A binder for this site on the DUF4468 domain-containing protein of Paraferrimonas sedimenticola faced a mixed chemical problem. A strand with exposed backbone groups lay beside polar loops and a partly hydrophobic helical surface, and covering such a patch means displacing water from polar and nonpolar groups alike. The structures and binding effects described here, however believable, were all computed rather than measured.

Target sequence: MILLSSKLFAGVEVVKPELETLAPDEGYAVLWVEMYGALPESMRLSADEAFQSGYSMKGIVGGANLHIVKLEQGRYYWKEVRGNSRIRFRIYEDFFSLNVQSGTLNYGGHVSITLNPRNLTGGSTFVNRSSQIYQELNKCCADFLDKYPLVYSGQGTDPYLETFWRANKTAESSSKSPAAPEVEGNQHE

Starting minibinder, 65 residues: MEDSLEMRAERRDDGDRANLDVTLYIRRDGRPMRLRYEFPNVPRALADALLAALEAQAREEFGVQ

Modelled complex:
């Protein structure tokens, strides 16, 4: 048997702190950025409140980047992509925001960025991929998932996390052990 | 100031699995917004449930078309 677990994570660049007990006003933000084209110097996640610190995502690689960041509860939004000292690409769409809730892992969607290598301009796309972020967190960061619930904190609603979780468990358990006649559906028993 | 909501879904089944893409096109206060959901390679029954849930939530929360 060959040990491939660390190599299986080679397609996702993971940056995380040591897992700590959160203070009452703190949560973890789970930030996923997919980068295509040129590599930026940084991306800025800014807080709505001026007194709150945001996060400058640095060390971004081509492809998938997953950062876990401890933040105070509150609203944050992706403000800009900094190509270099002179060129910045602003992100103006409100749905690139994240409402960090205390005591949780806060997922607000995937952000995909394409930077033109010739002039460092680009575009951005938001995608909710709840099932993929859940799977990746199980690979790199199961200790975070064991300690804090994963919640959706982005724009819109996400009915998927709980539904996908149940369906995934059902698919795993439905292989060869038929217990269908004794299934306890509602609380009628 | 014409608010609107449109939902489009693309689904491709492959045996017992499905790939489901859902996009909500939302216009609020003259500003367009797109919320995209991707459910790759999920059991078909799950894809059915997710599509139904998104349709129901869109009707309740965003005033579907």
């Amino acid at each position: 048997m060959i040990l491939l677990s660390s190599k299986l994570f080679a397609g996702v660049e993971v940056v995380k702190p040591e897992l700590e007990t959160l203070a009452p006003d703190e949560g973890y933000a789970v930030l996923w950025v997919e980068m295509y084209g040129a590599l930026p110097e940084s991306m800025r996640l800014s807080a709505d409140e001026a007194f709150q610190s945001g996060y400058s995502m640095k060390g971004i690689v081509g492809g998938a980047n997953l950062h876990i960041v401890k933040l105070e509860q509150g609203r944050y939004y992706w403000k800009e992509v900094r190509g270099n000292s002179r060129i910045r690409f602003r992100i103006y769409e409100d749905f690139f925001s994240l409402n960090v809730q205390s005591g949780t892992l806060n997922y607000g969607g995937h952000v995909s960025i394409t930077l033109n290598p010739r002039n460092l301009t680009g575009g951005s796309t938001f995608v909710n991929r709840s099932s993929q972020i859940y799977q990746e967190l199980n690979k790199c960061c199961a200790d975070f998932l064991d300690k804090y619930p994963l919640v959706y904190s982005g724009q819109g609603t996400d009915p998927y996390l709980e539904t996908f979780w149940r369906a995934n468990k059902t698919a795993e358990s439905s292989s060869k052990s038929p217990a269908a006649p004794e299934v306890e559906g509602n609380q009628h028993e | 100031m014409e608010d609107s909501l449109e939902m489009r879904a693309e689904r491709r089944d492959d045996g017992d699995r499905a790939n489901l893409d859902v996009t909500l096109y939302i216009r609020r206060d003259g500003r367009p917004m797109r919320l995209r959901y991707e459910f790759p390679n999920v059991p078909r029954a799950l894809a059915d449930a997710l599509l139904a849930a998104l349709e129901a939530q869109a009707r309740e929360e965003f005033g579907v078309q």

In the starting model, the binder's third strand paired with the target backbone at N128, while its helix lay against target residues between T157 and F164. Each mutant was compared with the parent sequence, meaning the best design up to that point.

The first mutant combined R to F at position 34, L to D at position 35, F to W at position 39 and Q to M at position 57. On the binder strand, R34 had grazed target F95, L35 had rested on it, and F39 had lain against target Y160; helix residue Q57 had brushed target T157 and P159. The result was a large predicted loss, with no reliable binding pose. Putting a charge against an aromatic ring may have contributed, but the four effects could not be separated.

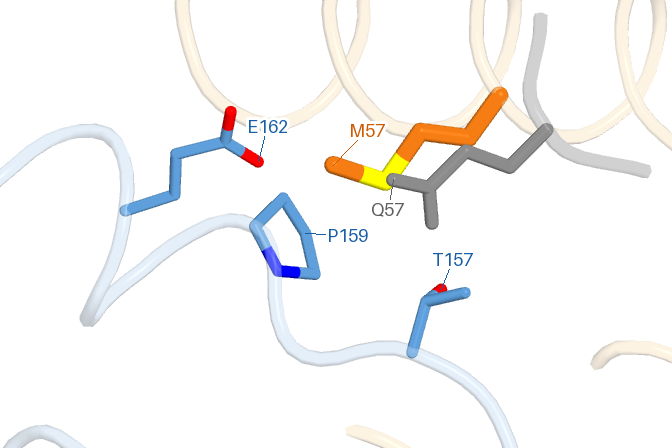
Q to M at position 57 near target T157, P159 and E162, with the old side chain gray, the new one orange and target residues blue. Here and below, any dashes link polar atoms that lie close in one sampled model; the text follows the consensus of the predictions, so the two can differ.

The next mutant carried R to L at position 36, F to I at position 39, P to I at position 43 and L to I at position 50. Binder R36 had covered target V127 and paired with the N128 backbone, F39 and L50 had both met target Y160, and loop residue P43 had no steady partner. This set was predicted to be very damaging, and no convincing complex formed. Reshaping both side chains around Y160 was one possible cause.

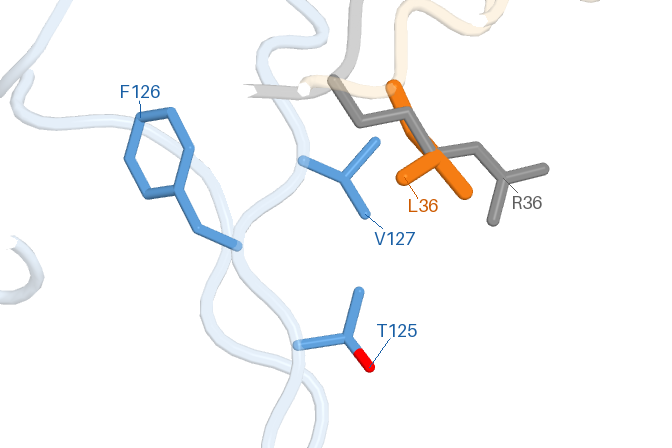
R to L at position 36, beside target T125, F126 and V127.

E to H at position 61 replaced a helix residue that had hydrogen-bonded to target T157. It brought a large predicted gain and was carried forward. H61 lay against target G156 and T157, the binder shifted, and its A49 and L50 gained contact with target F164. The flat, largely neutral ring probably suited this loop better than a carboxylate, letting the helix settle onto the hydrophobic surface.

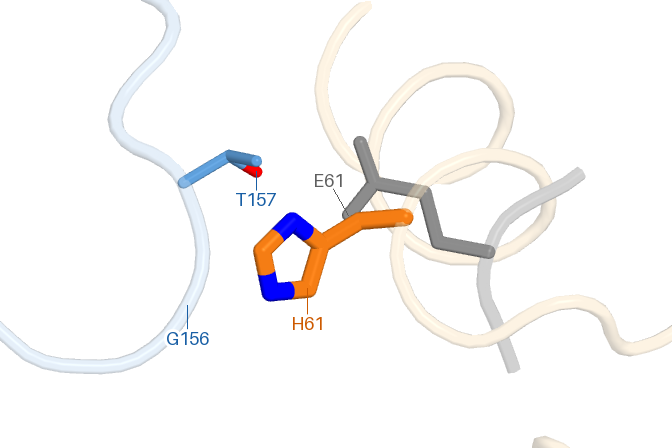
E to H at position 61, with target G156 and T157.

R to E at position 31 reversed the charge of a strand residue with no lasting target contact. The replacement was computed to be strongly unfavorable. E31 also lacked a partner, although the pose moved, so direct contacts did not explain the result.

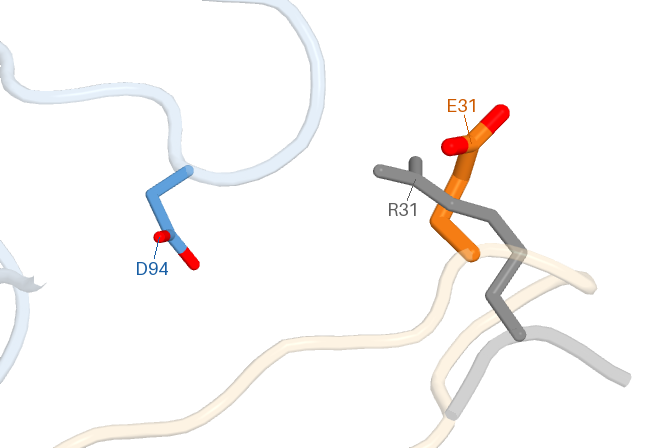
R to E at position 31, shown with target D94.

F to Y at position 39 added a hydroxyl to the strand residue resting on target Y160. This was predicted to be advantageous, and it entered the parent sequence. Y39 kept the Y160 contact and formed a hydrogen bond with target D158. Tyrosine apparently fitted a spot where an aromatic surface adjoined an acidic group.

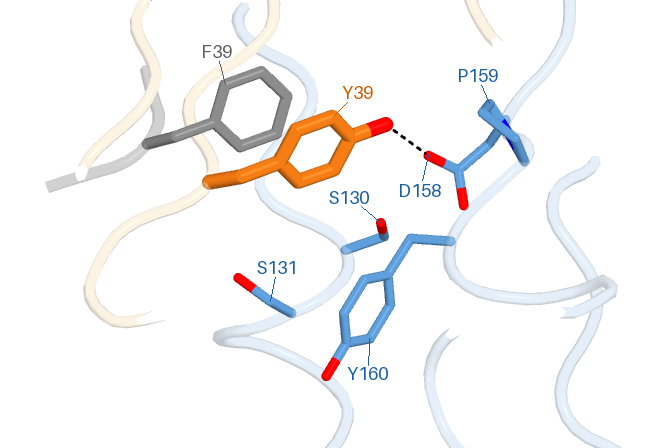
F to Y at position 39, among target S131, D158 and Y160.

Another mutant joined L to A at position 35, R to K at position 36, V to I at position 42 and L to K at position 50. In the parent sequence, L35 now lay on target Q155, R36 engaged V127 and N128, loop residue V42 skimmed Y160, and L50 nestled among P159, Y160 and F164. A large predicted loss followed. The binder shifted and made new contacts, including a backbone bond from K36 to target F126, but its Y37 lost a hydrogen bond to target T157, and its A53 and L54 left P159. K50 retained only Y160. Lysine in the hydrophobic patch was a plausible culprit, though it was not tested alone.

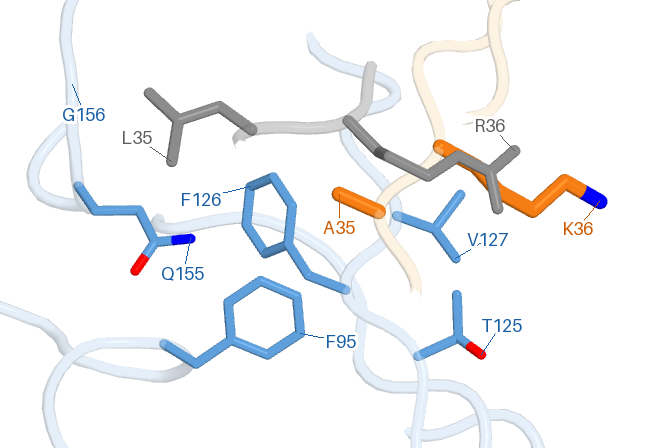
R to K at position 36 and L to A at position 35, near target F95, T125, F126, V127 and Q155.

A to S at position 58 altered a helix residue at the fringe of target T157. It was predicted to be harmless, with no clear benefit, and the parent sequence stayed as it was. Serine made the same faint contact, suggesting that its hydroxyl found little to do.

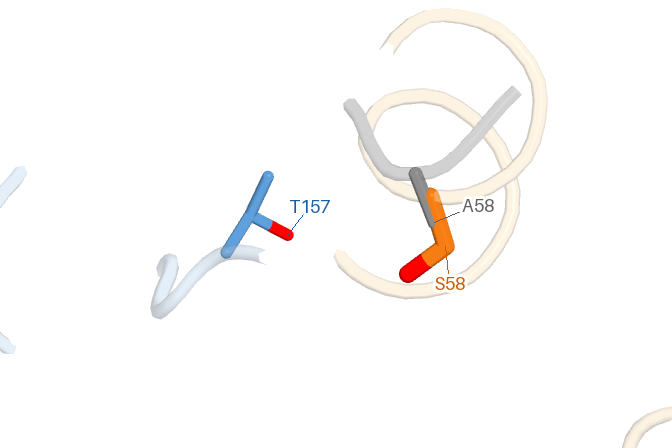
A to S at position 58, next to target T157.

D to F at position 16 changed a binder loop residue that had no stable contact with the target. The computed effect was unfavorable. F16 made no steady contact either, leaving the loss unexplained by the interface.

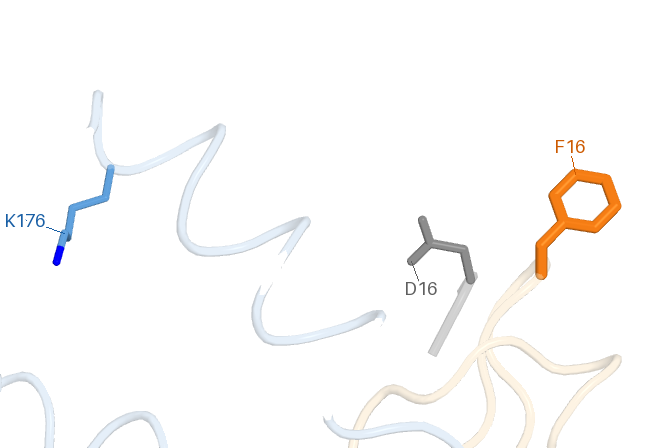
D to F at position 16, shown with target K176.

M to I at position 33, P to A at position 40, L to A at position 46 and A to S at position 58 were tried together. Strand residue M33 had grazed target Q155, and loop residue P40 had leaned on Q132. On the helix, L46 had lightly touched target F164, A167 and N168, and A58 had brushed T157. The combination was predicted to be helpful, and all four replacements were kept. A40 retained Q132 and gained a backbone hydrogen bond to target S131, while A46 settled on F164; the contacts at 33 and 58 stayed faint. Removing proline frees a backbone NH, and a smaller side chain may have let the helix approach more closely, but no single replacement could be credited.

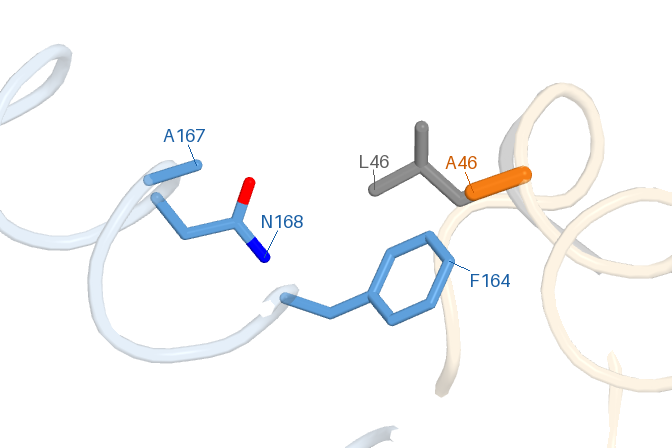
L to A at position 46, facing target F164, A167 and N168.

L to P at position 50 replaced the helix leucine that bridged target P159, Y160 and F164. This was predicted to be harmful. P50 only grazed P159, and binder Q57 lost a hydrogen bond to target E162, although binder V42 gained contact with Y160. The loss probably reflected missing hydrophobic bulk, perhaps compounded by proline's tendency to distort helices.

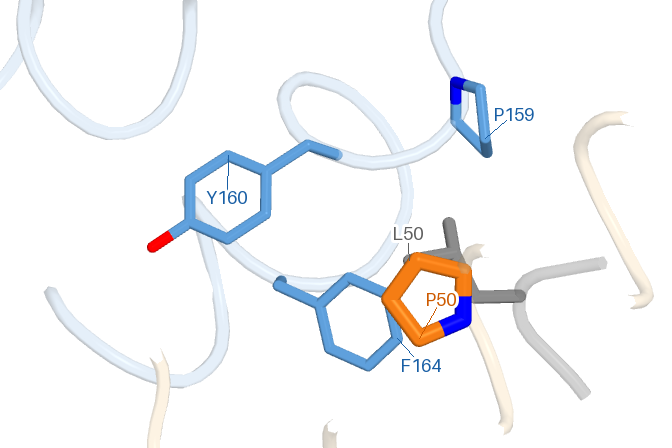
L to P at position 50, with target P159, Y160 and F164.

The following mutant had Y to W at position 39, P to L at position 43, A to L at position 49 and A to N at position 53. Binder Y39 had contacted target S131 and Y160 and bonded to D158, P43 had skimmed N168, and the helix alanines A49 and A53 had sat on F164 and P159, respectively. Together the replacements were computed to be highly unfavorable, and the binder could not be placed with confidence. All four side chains grew, so crowding was a reasonable guess.

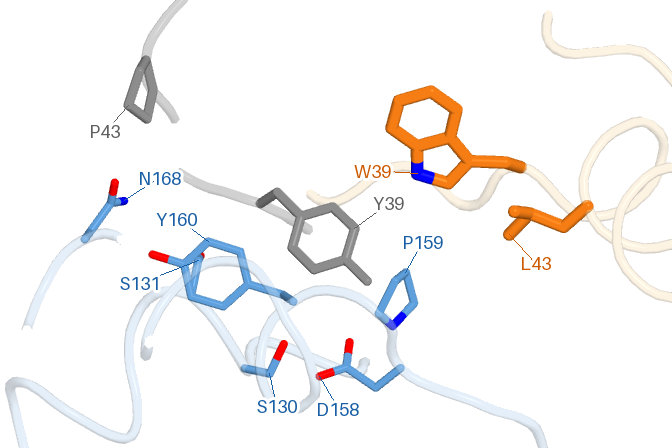
Y to W at position 39 and P to L at position 43, overlaid on the parent pose near target S131, D158, Y160 and N168.

L to T at position 35 shortened the strand side chain lying on target Q155. The outcome was a predicted loss. T35 only brushed target F95 and F126, and the pose shifted. Binder R31 gained a salt bridge to target D94 and Y39 a bond to the Y160 backbone, but R36 approached the like charge of target R129, and L50 lost Y160 and F164. Leucine may have helped hold the binder in an orientation that seated its helix.

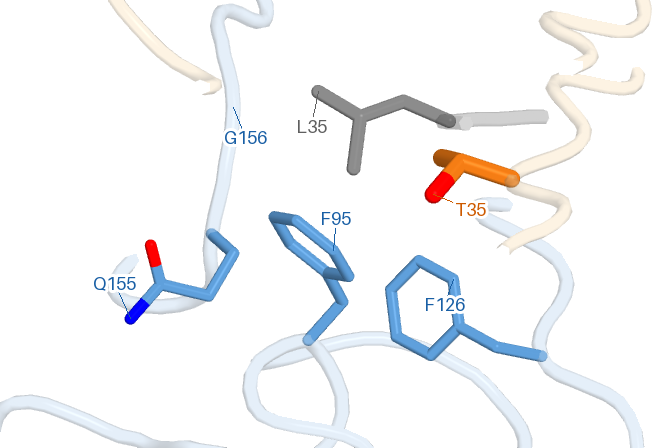
L to T at position 35, among target F95, F126, Q155 and G156.

V to Q at position 42 lengthened a loop residue that had just reached target Y160. It was predicted to be tolerated, making little difference, and was not adopted. Q42 rested on Y160, binder P43 met target N168, and A53 gained contact with target F164 as A46 lost it. These adjustments seemed to cancel out.

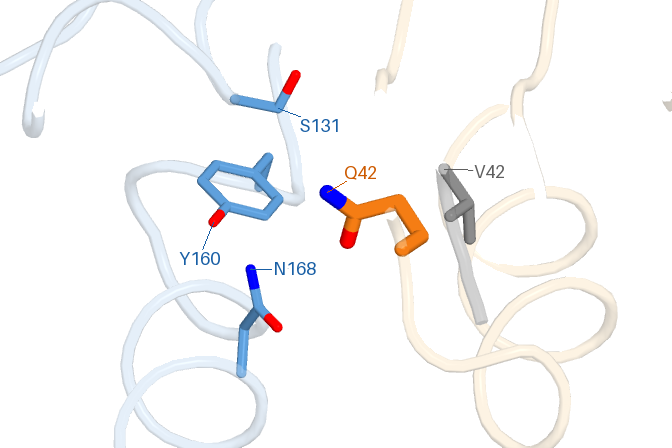
V to Q at position 42, near target S131, Y160 and N168.

Y to E at position 37 replaced a strand residue that had covered target N128 and hydrogen-bonded to the T157 backbone. The mutant showed a predicted loss. E37 still touched N128 and even bonded to it, but sat close to target D158, while binder A46 and L50 lost F164. Repulsion between the carboxylates, along with the missing link to T157, probably outweighed the new bond.

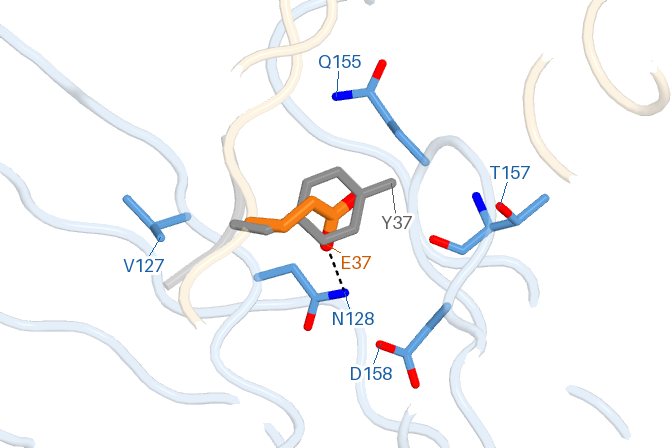
Y to E at position 37, with target N128, T157 and D158.

E to D at position 38 trimmed a strand residue that had touched target V127, paired with the N128 backbone and formed a salt bridge with R129. The computed effect was about neutral, and the parent sequence kept E38. D38 gave up V127 but preserved the backbone pairing and salt bridge, and binder V42 gained contact with target Y160. Side-chain length apparently mattered little with the charge retained.

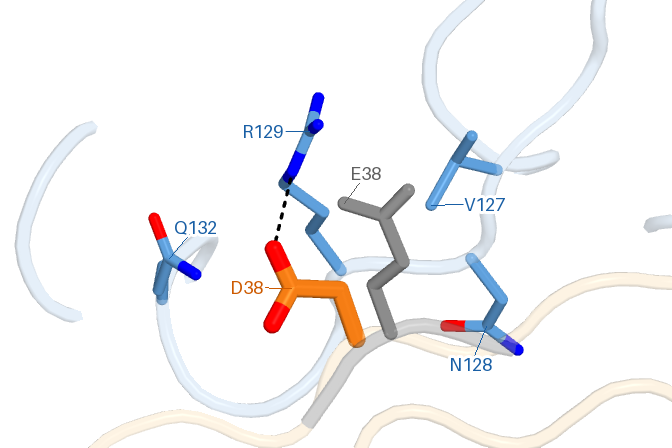
E to D at position 38, beside target V127, N128, R129 and Q132.

L to Q at position 35 came with Y to R at position 39, Q to H at position 57 and H to N at position 61. Binder L35 had met target Q155, and Y39 had engaged S131, D158 and Y160. On the helix, Q57 had lain on target T157 and P159 and bonded to E162, and H61 had covered G156 and T157. The set was predicted to be severely damaging and yielded no dependable pose. Disturbing so many contacts around one target loop may have been responsible.

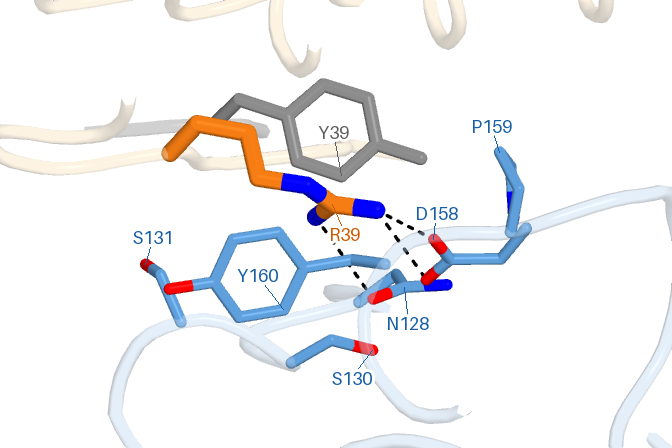
Y to R at position 39, among target N128, S131, D158 and Y160.

A further mutant combined R to P at position 36, Y to P at position 37, Y to F at position 39 and A to S at position 53. Binder R36 had paired with target N128, Y37 had bonded to T157, Y39 had bonded to D158, and A53 had rested on P159. The predicted loss was large, with no trustworthy bound arrangement. Proline lacks the backbone NH used in strand pairing, so consecutive prolines probably disrupted the strand, though their effect was not isolated.

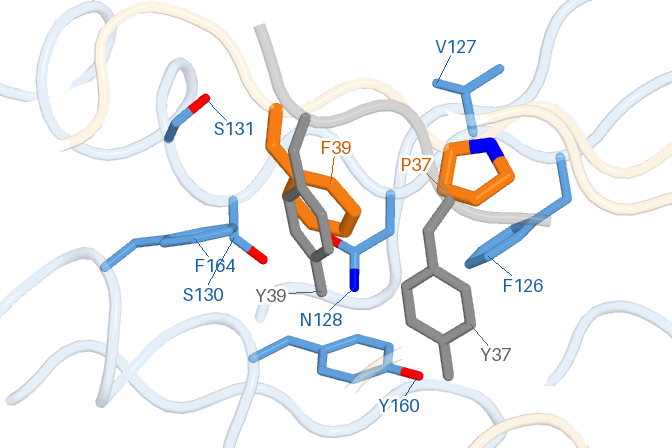
Y to F at position 39 and Y to P at position 37, near target V127, N128, S131 and Y160.

The best design carried M to I at position 33, F to Y at position 39, P to A at position 40, L to A at position 46, A to S at position 58 and E to H at position 61. It showed a large predicted gain over the start, and its interface was modelled with confidence.

Final sequence: MEDSLEMRAERRDDGDRANLDVTLYIRRDGRPIRLRYEYANVPRAAADALLAALEAQSREHFGVQ

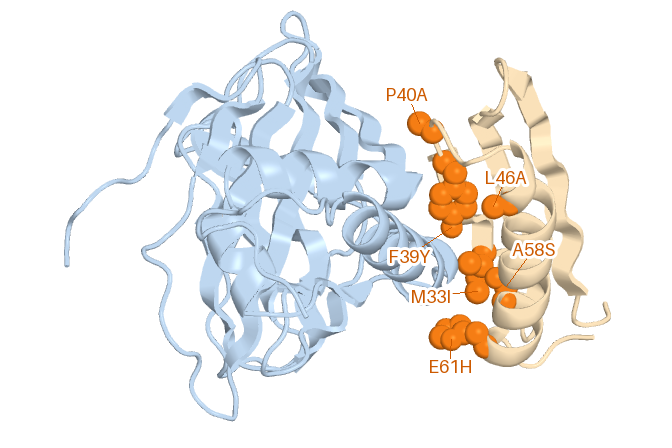
The whole final complex, with the target pale blue, the binder pale orange and side chains that differ from the start as orange spheres.

Overall, the predictions favored a binder that paired a strand with the target and seated a helix beside it. On the strand, they favored backbone bonds from positions 36 and 38 to target N128, leucine at 35, and tyrosines at 37 and 39 bonding to target T157 and D158. Either acidic residue served at 38, opposite target R129. On the helix, they favored histidine at 61 against target G156 and T157, and leucine at 50 among P159, Y160 and F164. Alanines at 46, 49 and 53 and leucine at 54 completed that nonpolar face, with Q57 bonding to target E162 and loop residue A40 to S131, although none of these was tested alone.

The predictions argued against an acid at 37 near target D158, threonine at 35 and proline at 50. Combined mutants also cast suspicion on strand prolines, a charge at 50 and tryptophan at 39. Even positions without steady contacts called for care, since glutamate at 31 and phenylalanine at 16 each brought a predicted loss.